Designing a minibinder against a Pedobacter BLUF protein

The target was a BLUF domain-containing protein from Pedobacter.

Target sequence: MYYLIYFAYESSPFTPTGLEELLVQARDKNAKYNVTGKLLYVEGTFIQLLEGDKEAVKHIFSSIEKDKRIIALKVVIEGPAKTRYFPDWSMAYEKISLADINQMEQCEHPGVKEYLKNATPFRLIKLIANNPLL

Starting minibinder sequence: SSALSPAVRARMLRRAERRKSLPPPDENREPTKEQKEAVLRTLGRNQGSMEAYMEVFETFEDAGFSFDQIDTAIKEALFALAQ

Here is the predicted structure of the unmutated complex.
Amino acid sequence: MYYLIYFAYESSPFTPTGLEELLVQARDKNAKYNVTGKLLYVEGTFIQLLEGDKEAVKHIFSSIEKDKRIIALKVVIEGPAKTRYFPDWSMAYEKISLADINQMEQCEHPGVKEYLKNATPFRLIKLIANNPLL
Amino acid sequence: SSALSPAVRARMLRRAERRKSLPPPDENREPTKEQKEAVLRTLGRNQGSMEAYMEVFETFEDAGFSFDQIDTAIKEALFALAQ
Repeated sequence: MYYLIYFAYESSPFTPTGLEELLVQARDKNAKYNVTGKLLYVEGTFIQLLEGDKEAVKHIFSSIEKDKRIIALKVVIEGPAKTRYFPDWSMAYEKISLADINQMEQCEHPGVKEYLKNATPFRLIKLIANNPLL
Repeated sequence: SSALSPAVRARMLRRAERRKSLPPPDENREPTKEQKEAVLRTLGRNQGSMEAYMEVFETFEDAGFSFDQIDTAIKEALFALAQ
């Protein structure tokens, strides 16, 4: 099995309705290809884990690369995986703030961009899991 | 939050319980040459596998390293592998 973690920025600010439409579309497509995972929305930034068969994940990701609603997409890490973190969710979703990240890490970051610039794959996995015991 | 698989959550709970029995990390201690080589082998052999990252983290945590020390070791290994 395969996983991929990327981040990207919104091209323009999402309205709540616009974000809902993105979520519905993404969930439908992911379910069709048996792709699971979680999407974080952090102050205009998307951070997503995709899980599934390698070719299915790559197919979904190629669709994401073409989506005009996001820009400056960067793949942080991809590779093999033995287990799914979110096996029951075509896309789990969470909206968090920089303040939430600061509290979880007990550290003040100057912004989401600076956080992502210095984040390792492991830090992003920990954030996506959003488990205080990790 | 509750979206995380039960098996993954259970592993994280066991990890947290193990952490309670570990002494506080010594931030001045560096990984040994052998430990650094093991990180390179684990990450290089597995081509970024999810399990490889978790293995490195758990092994170094059991050895008494802090999250920041482990993160630094991972960054250094990824840099070396990119050379």

All structures and binding effects described here were inferred by computation, and none was measured.

The first step was M12F/Y53F, a mutant predicted to bind the target more avidly than the starting design. In binder helix 1, M12 had touched target N131 and L134, whereas F12 lay against Y85, A129, N131 and L133. In helix 3, F53 kept the tyrosine's contacts with target I77 and P121 and added F122. Both rings plausibly suited these largely nonpolar surfaces, though neither swap could be credited alone. The pair became the working design.

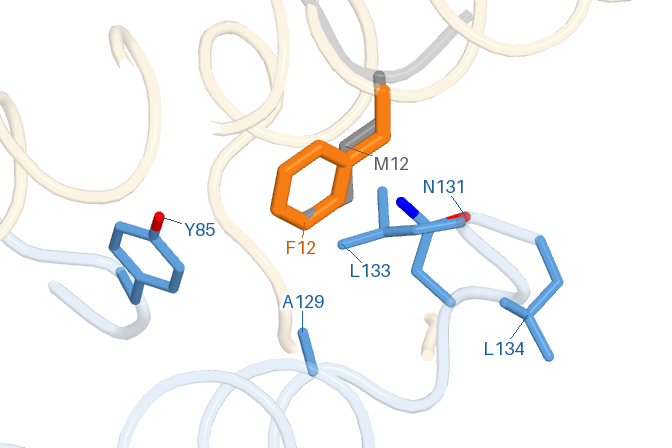
M12F beside target Y85, A129, N131, L133 and L134, with the old side chain in gray, the new one in orange and target residues in blue. Each close-up shows one of several predicted models, with close polar atoms joined by dashes; only those that persist from model to model count as bonds in the text.

Under the next swap, F12E, interaction with the target was predicted to be disfavoured. The glutamate formed a salt bridge with target K126 but gave up the ring's contacts, and binder R19 lost its hydrogen bond to the backbone of target L133. A charge pair apparently could not replace the nonpolar packing here, so F12 stayed.

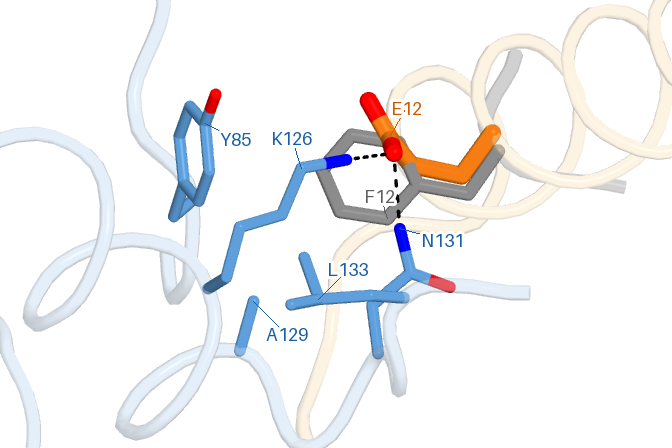
F12E with target Y85, K126, A129, N131 and L133.

S1N/V8N reduced predicted target engagement relative to the working design. The binder's first residue had only grazed the target, and as asparagine it made no lasting contact. In helix 1, N8 stayed against target Y85 and added a hydrogen bond to the backbone of R84, while binder F12 lost target A129. Valine may have been the better neighbour for an aromatic ring, but the swaps were not separated. Both were dropped.

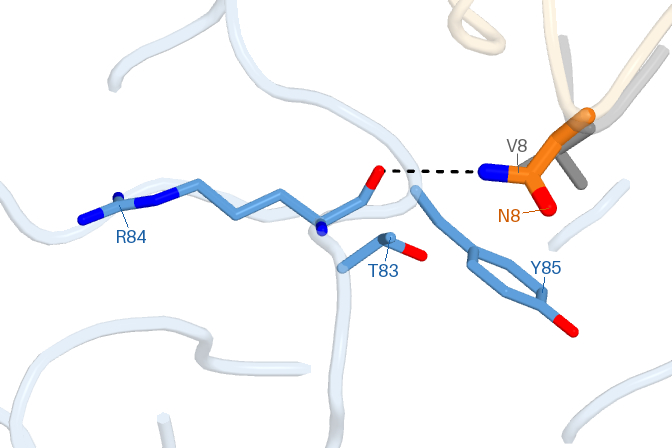
V8N beside target T83, R84 and Y85.

For G48Y, the computed binding outlook was better than the working design's. This binder loop residue had met target Y3 through a backbone hydrogen bond. Tyrosine preserved that bond and laid its ring against target I77, while binder F53 gained contact with target I125. The likely benefit was that a side chain now covered a hydrophobic strand residue that glycine could not reach. G48Y was carried forward.

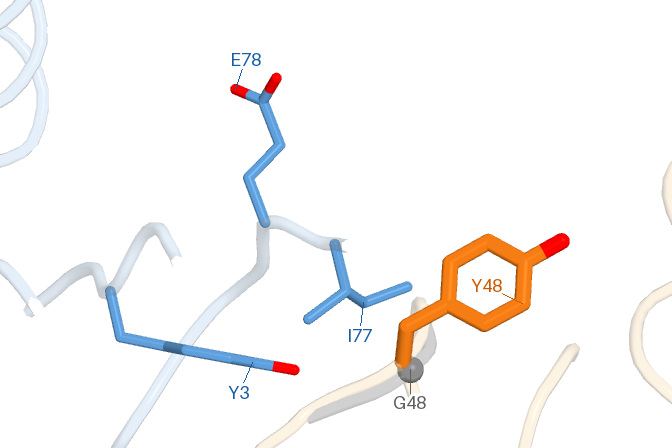
G48Y with target Y3, I77 and E78.

With Q47N/E51F in place, the binder was predicted to underperform the working design by a wide margin. Loop position 47 touched target P80 either way. In helix 3, E51 had rested against target A81 and K82 and hydrogen-bonded to the backbone of K82 and T83. Phenylalanine reached T83 and Y85 but could not supply those bonds, and the backbone bond between binder M50 and target P80 also went. Losing these polar anchors probably mattered, and the pair was discarded.

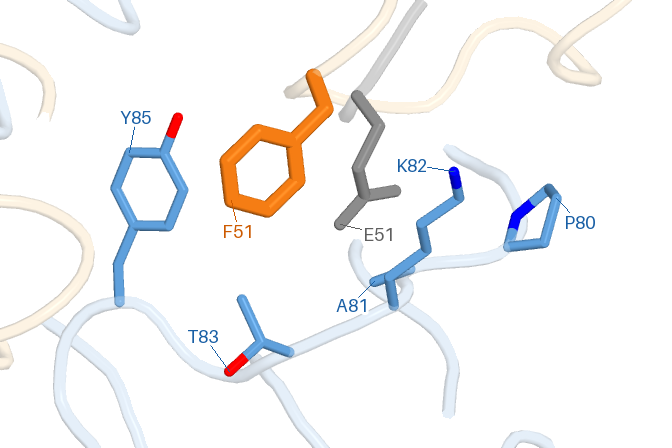
E51F among target P80, A81, K82, T83 and Y85.

The D71S mutant was expected to bind far less avidly than the working design. From binder helix 4, D71 had made a hydrogen bond to target T120 and a salt bridge with R123. Serine still bonded to T120 and touched R123, but had no charge to offer it. That pointed to the salt bridge as an important part of the aspartate's role, and D71 was retained.

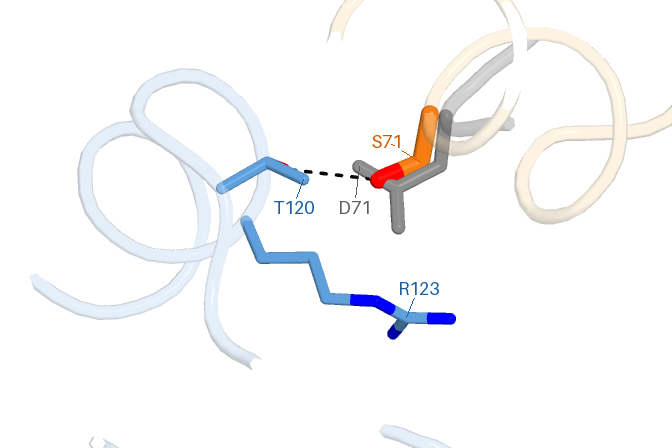
D71S beside target T120 and R123.

Under L4E, the modelled interaction was strongly disfavoured. In the binder's opening loop, L4 had nestled against target Y85, F86 and A129. Glutamate kept F86 and A129 but lost Y85. Holding a carboxylate against such a nonpolar patch probably cost it favourable contact with water and gave little back. The working design kept its leucine.

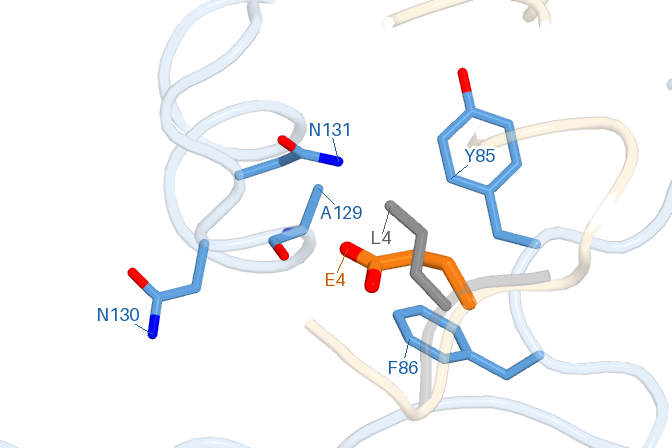
L4E with target Y85, F86, A129, N130 and N131.

L13A/Y48W left predicted target engagement comparable to the working design's. W48 reproduced the tyrosine's backbone hydrogen bond to target Y3 and its contact with I77, suggesting that either ring could do the job. In binder helix 1, the shorter A13 only brushed target L133, where leucine had made steady contact. With no clear net gain, neither swap was adopted.

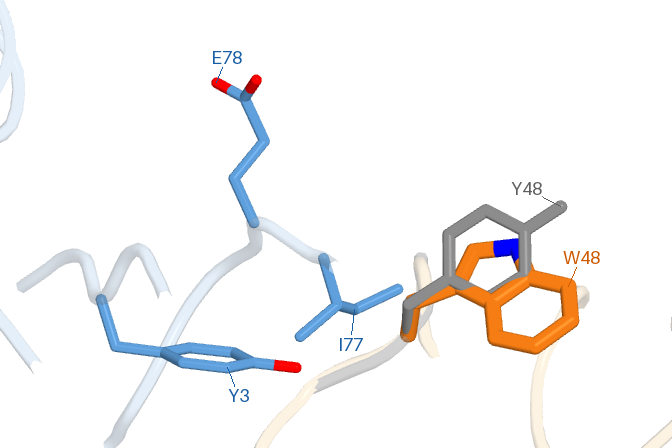
Y48W beside target Y3, I77 and E78.

The predicted binding outlook for S5L was much poorer than the working design's. S5, in the binder's opening loop, had touched target P87 and shared a backbone-to-backbone hydrogen bond with Y85. Leucine kept the P87 contact, but the bond disappeared. Its bulk may have nudged the loop out of position, which is one way a side chain can break a main-chain bond. S5 stayed.

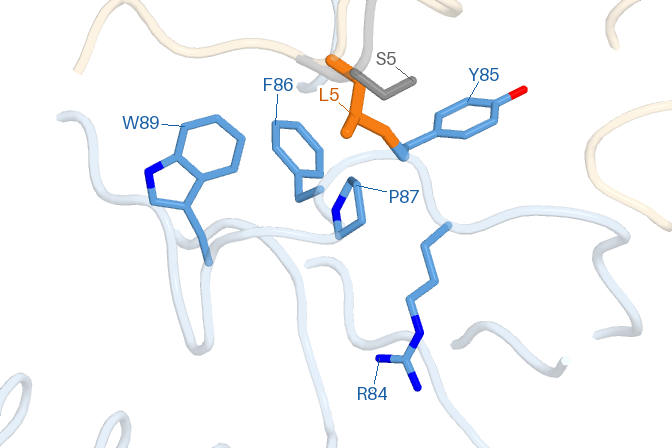
S5L with target R84, Y85, F86, P87 and W89.

With D71E/I74M in place, the binder was expected to underperform the working design. Both swaps lay in helix 4. E71 preserved the hydrogen bond to target T120 and the salt bridge with R123, and added a bond to the T120 backbone. M74 touched target F122 as isoleucine had. The contacts did not explain the decline, although more flexible side chains can cost more to hold still. Neither swap was kept.

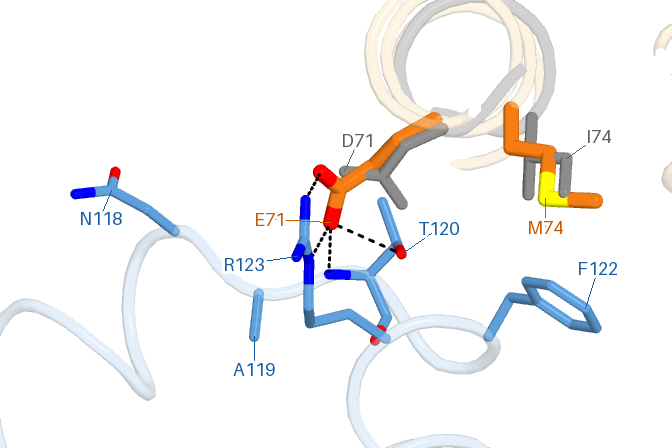
D71E/I74M near target N118, T120, F122 and R123.

The L13N/L78A mutant was predicted to bind less avidly than the working design. N13 scarcely reached target L133, and A78, in binder helix 4, lost the leucine's contact with target P121. Since reduced L133 contact had been tolerated in L13A/Y48W, the loss at P121 was a reasonable suspect, though the polar asparagine could also have contributed. Both leucines remained.

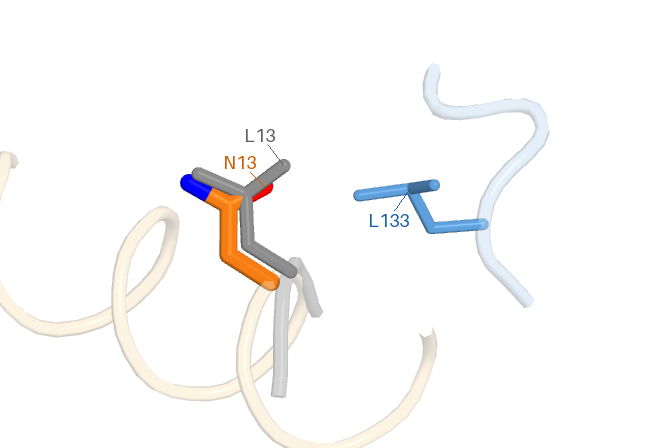
L13N beside target L133.

Under A16L/D71E, interaction with the target was computed to be disfavoured. Position 16, in binder helix 1, touched target L133 as either alanine or leucine. E71 again bonded to target T120 and paired with R123, while binder E51 lost its bond to target T83 and binder F53 lost target I125. Glutamate at 71 had now appeared in two setbacks, hinting that aspartate's shorter reach fitted better, though it was never tested alone. The pair was set aside.

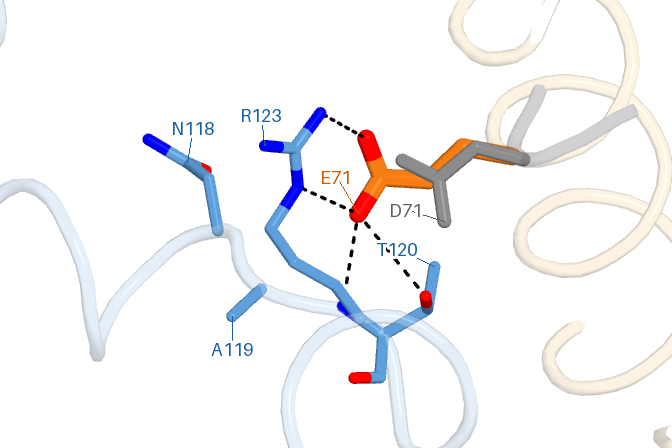
D71E with target N118, A119, T120 and R123.

The predicted effect of N46E/M50I on target engagement was roughly neutral. Position 46, in binder helix 2, only skimmed target P80 before and after. In helix 3, I50 maintained the methionine's backbone bond with target P80 and its contacts with Y3, Y85 and I125, and also reached A81. The site seemed to accept either hydrophobic shape, and the working design was left unchanged.

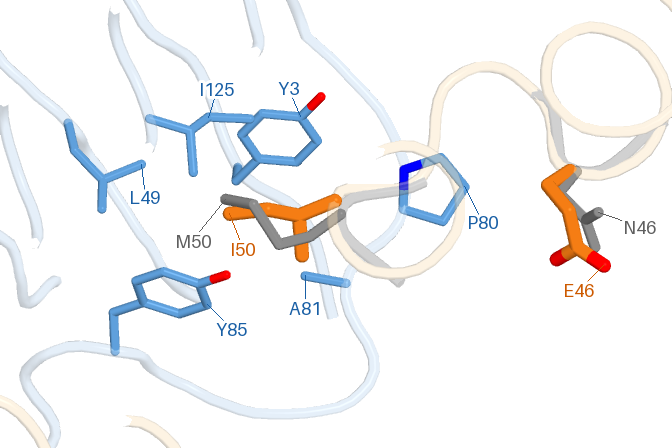
N46E/M50I with target Y3, L49, P80, A81, Y85 and I125.

For E51Q/L78Y, the modelled binding outlook was far worse than the working design's. Q51 still touched target K82 but lost A81 and the hydrogen bonds to the backbone of K82 and T83. Y78 kept target P121 and added contact with V76, including a bond to its backbone. Glutamine is close to glutamate in size, so the lost bonds suggested a need for the carboxylate itself, although the bulky tyrosine may have shared the blame. Both swaps were dropped.

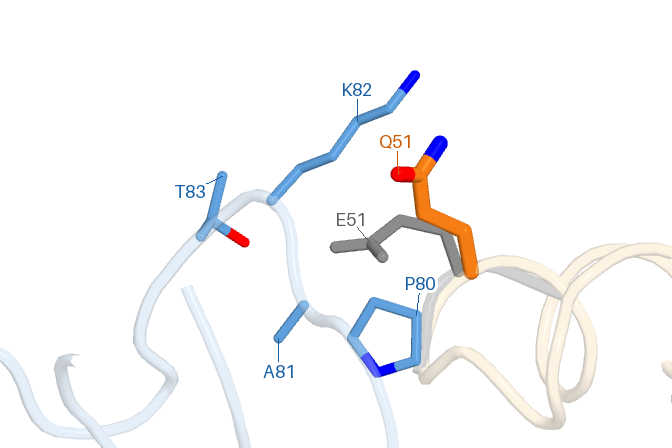
E51Q beside target P80, A81, K82 and T83.

With E51V/F53Y in place, the binder was predicted to fall far short of the working design. V51 made no lasting contact with the target, and nearby binder Y48 and S49 lost target I77 and P80, respectively. Y53, a return to the starting residue, touched the same target residues as F53. The contacts therefore pointed mainly to position 51, without ruling out a cost from the restored hydroxyl. The pair was not kept.

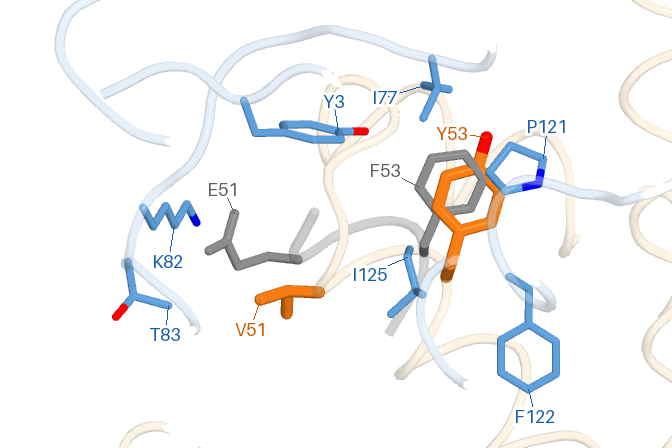
E51V/F53Y with target I77, K82, T83, P121, F122 and I125.

The F12Y/D68A mutant was expected to bind less avidly than the working design. Y12 stayed against target A129, N131 and L134 but lost Y85. In binder helix 4, A68 gave up the aspartate's salt bridge with target R123 and put nothing in its place. Either loss could have accounted for the decline, and F12 and D68 both stayed.

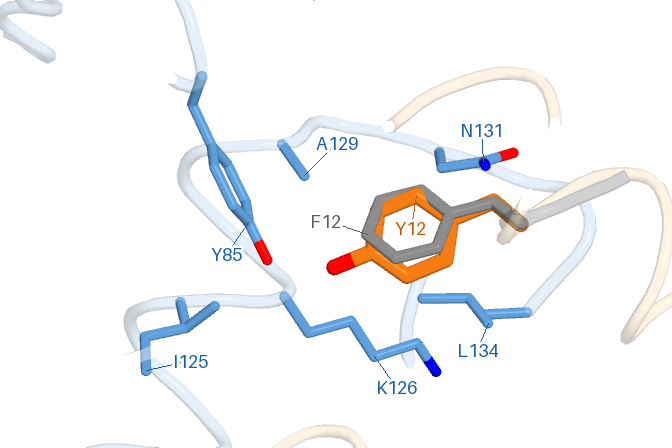
F12Y among target Y85, A129, N131 and L134.

Under M50R/E51Q, the predicted interaction was disfavoured. R50 retained the methionine's contacts and added a salt bridge with the target's own E51 and a hydrogen bond to the backbone of target T83. Binder Q51, however, again lacked the glutamate's bonds to the target backbone. The arginine's new interactions apparently did not make up the difference, and neither swap was adopted.

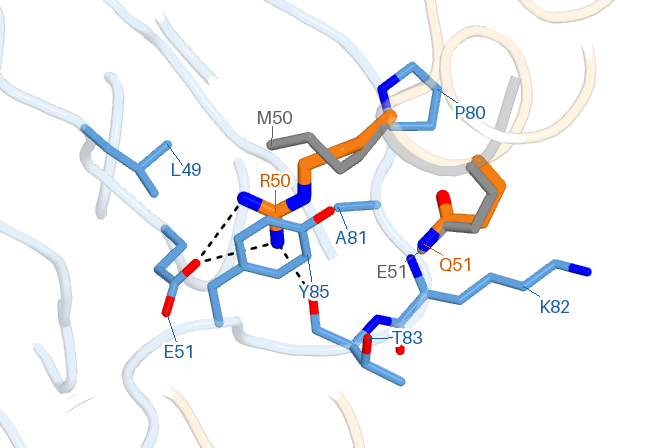
Binder M50R/E51Q with target E51, P80, A81, K82, T83 and Y85.

R19I/F67D improved predicted target engagement relative to the working design. In binder helix 4, F67 had lain against target F122, R123 and K126. D67 still touched F122 and formed salt bridges with R123 and K126. In helix 1, I19 lost the arginine's bond to the backbone of target L133, and binder F12 and L13 shed contacts with the target's tail. Better charge matching at 67 was the likeliest explanation, though neither swap was tested alone. Both were kept.

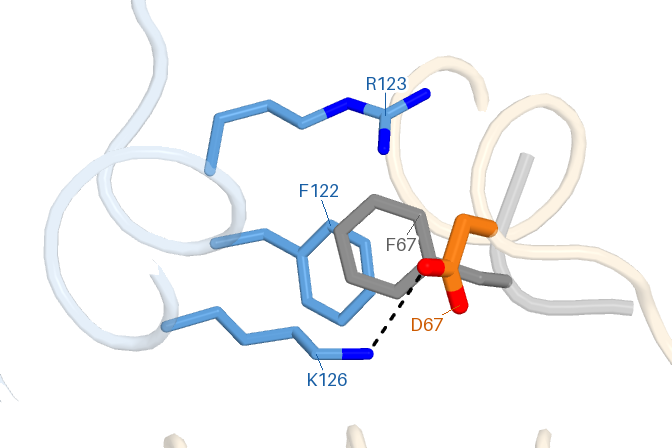
F67D beside target F122, R123 and K126.

The best design overall carried M12F/R19I/G48Y/Y53F/F67D. It was predicted to bind far better than the starting design, and its interface was modelled with confidence.

Final minibinder sequence: SSALSPAVRARFLRRAERIKSLPPPDENREPTKEQKEAVLRTLGRNQYSMEAFMEVFETFEDAGFSDDQIDTAIKEALFALAQ

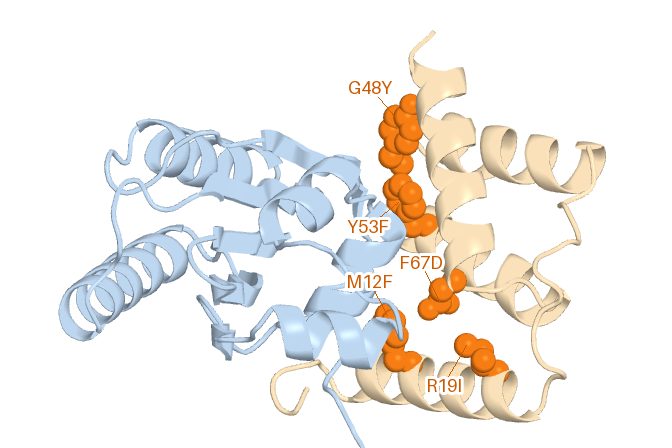
The whole final complex, with the target in pale blue, the binder in pale orange and side chains that differ from the start as orange spheres.

Taken together, the predictions favoured a binder that covered the target's nonpolar patches with nonpolar side chains. Binder L4, V8 and F12 gathered around target Y85, while F53 and F57 between them covered target I77, P121, F122 and I125, with binder L78 also meeting P121. Position 50 accepted methionine or isoleucine. Tyrosine at 48, against target I77, was the only gain traced to a single swap, and tryptophan appeared to serve similarly.

The predictions also favoured acidic side chains in particular places. Aspartates at binder 67, 68 and 71 faced the target stretch bearing T120, R123 and K126, with D67 and D68 supplying the salt bridges to R123 in the final model. Binder E51 held the target backbone at K82, and every variant that replaced it fared worse, although each also carried another swap. Backbone hydrogen bonds from binder 5, 48 and 50 to target Y85, Y3 and P80 completed the arrangement.

The clearest things to avoid were glutamate at binder 4 or 12, leucine in place of the small serine at 5, and serine in place of the aspartate at 71. Paired swaps also argued against lengthening D71 or removing the carboxylate at 51. In these models, a new hydrogen bond or salt bridge seldom paid for the loss of an existing anchor.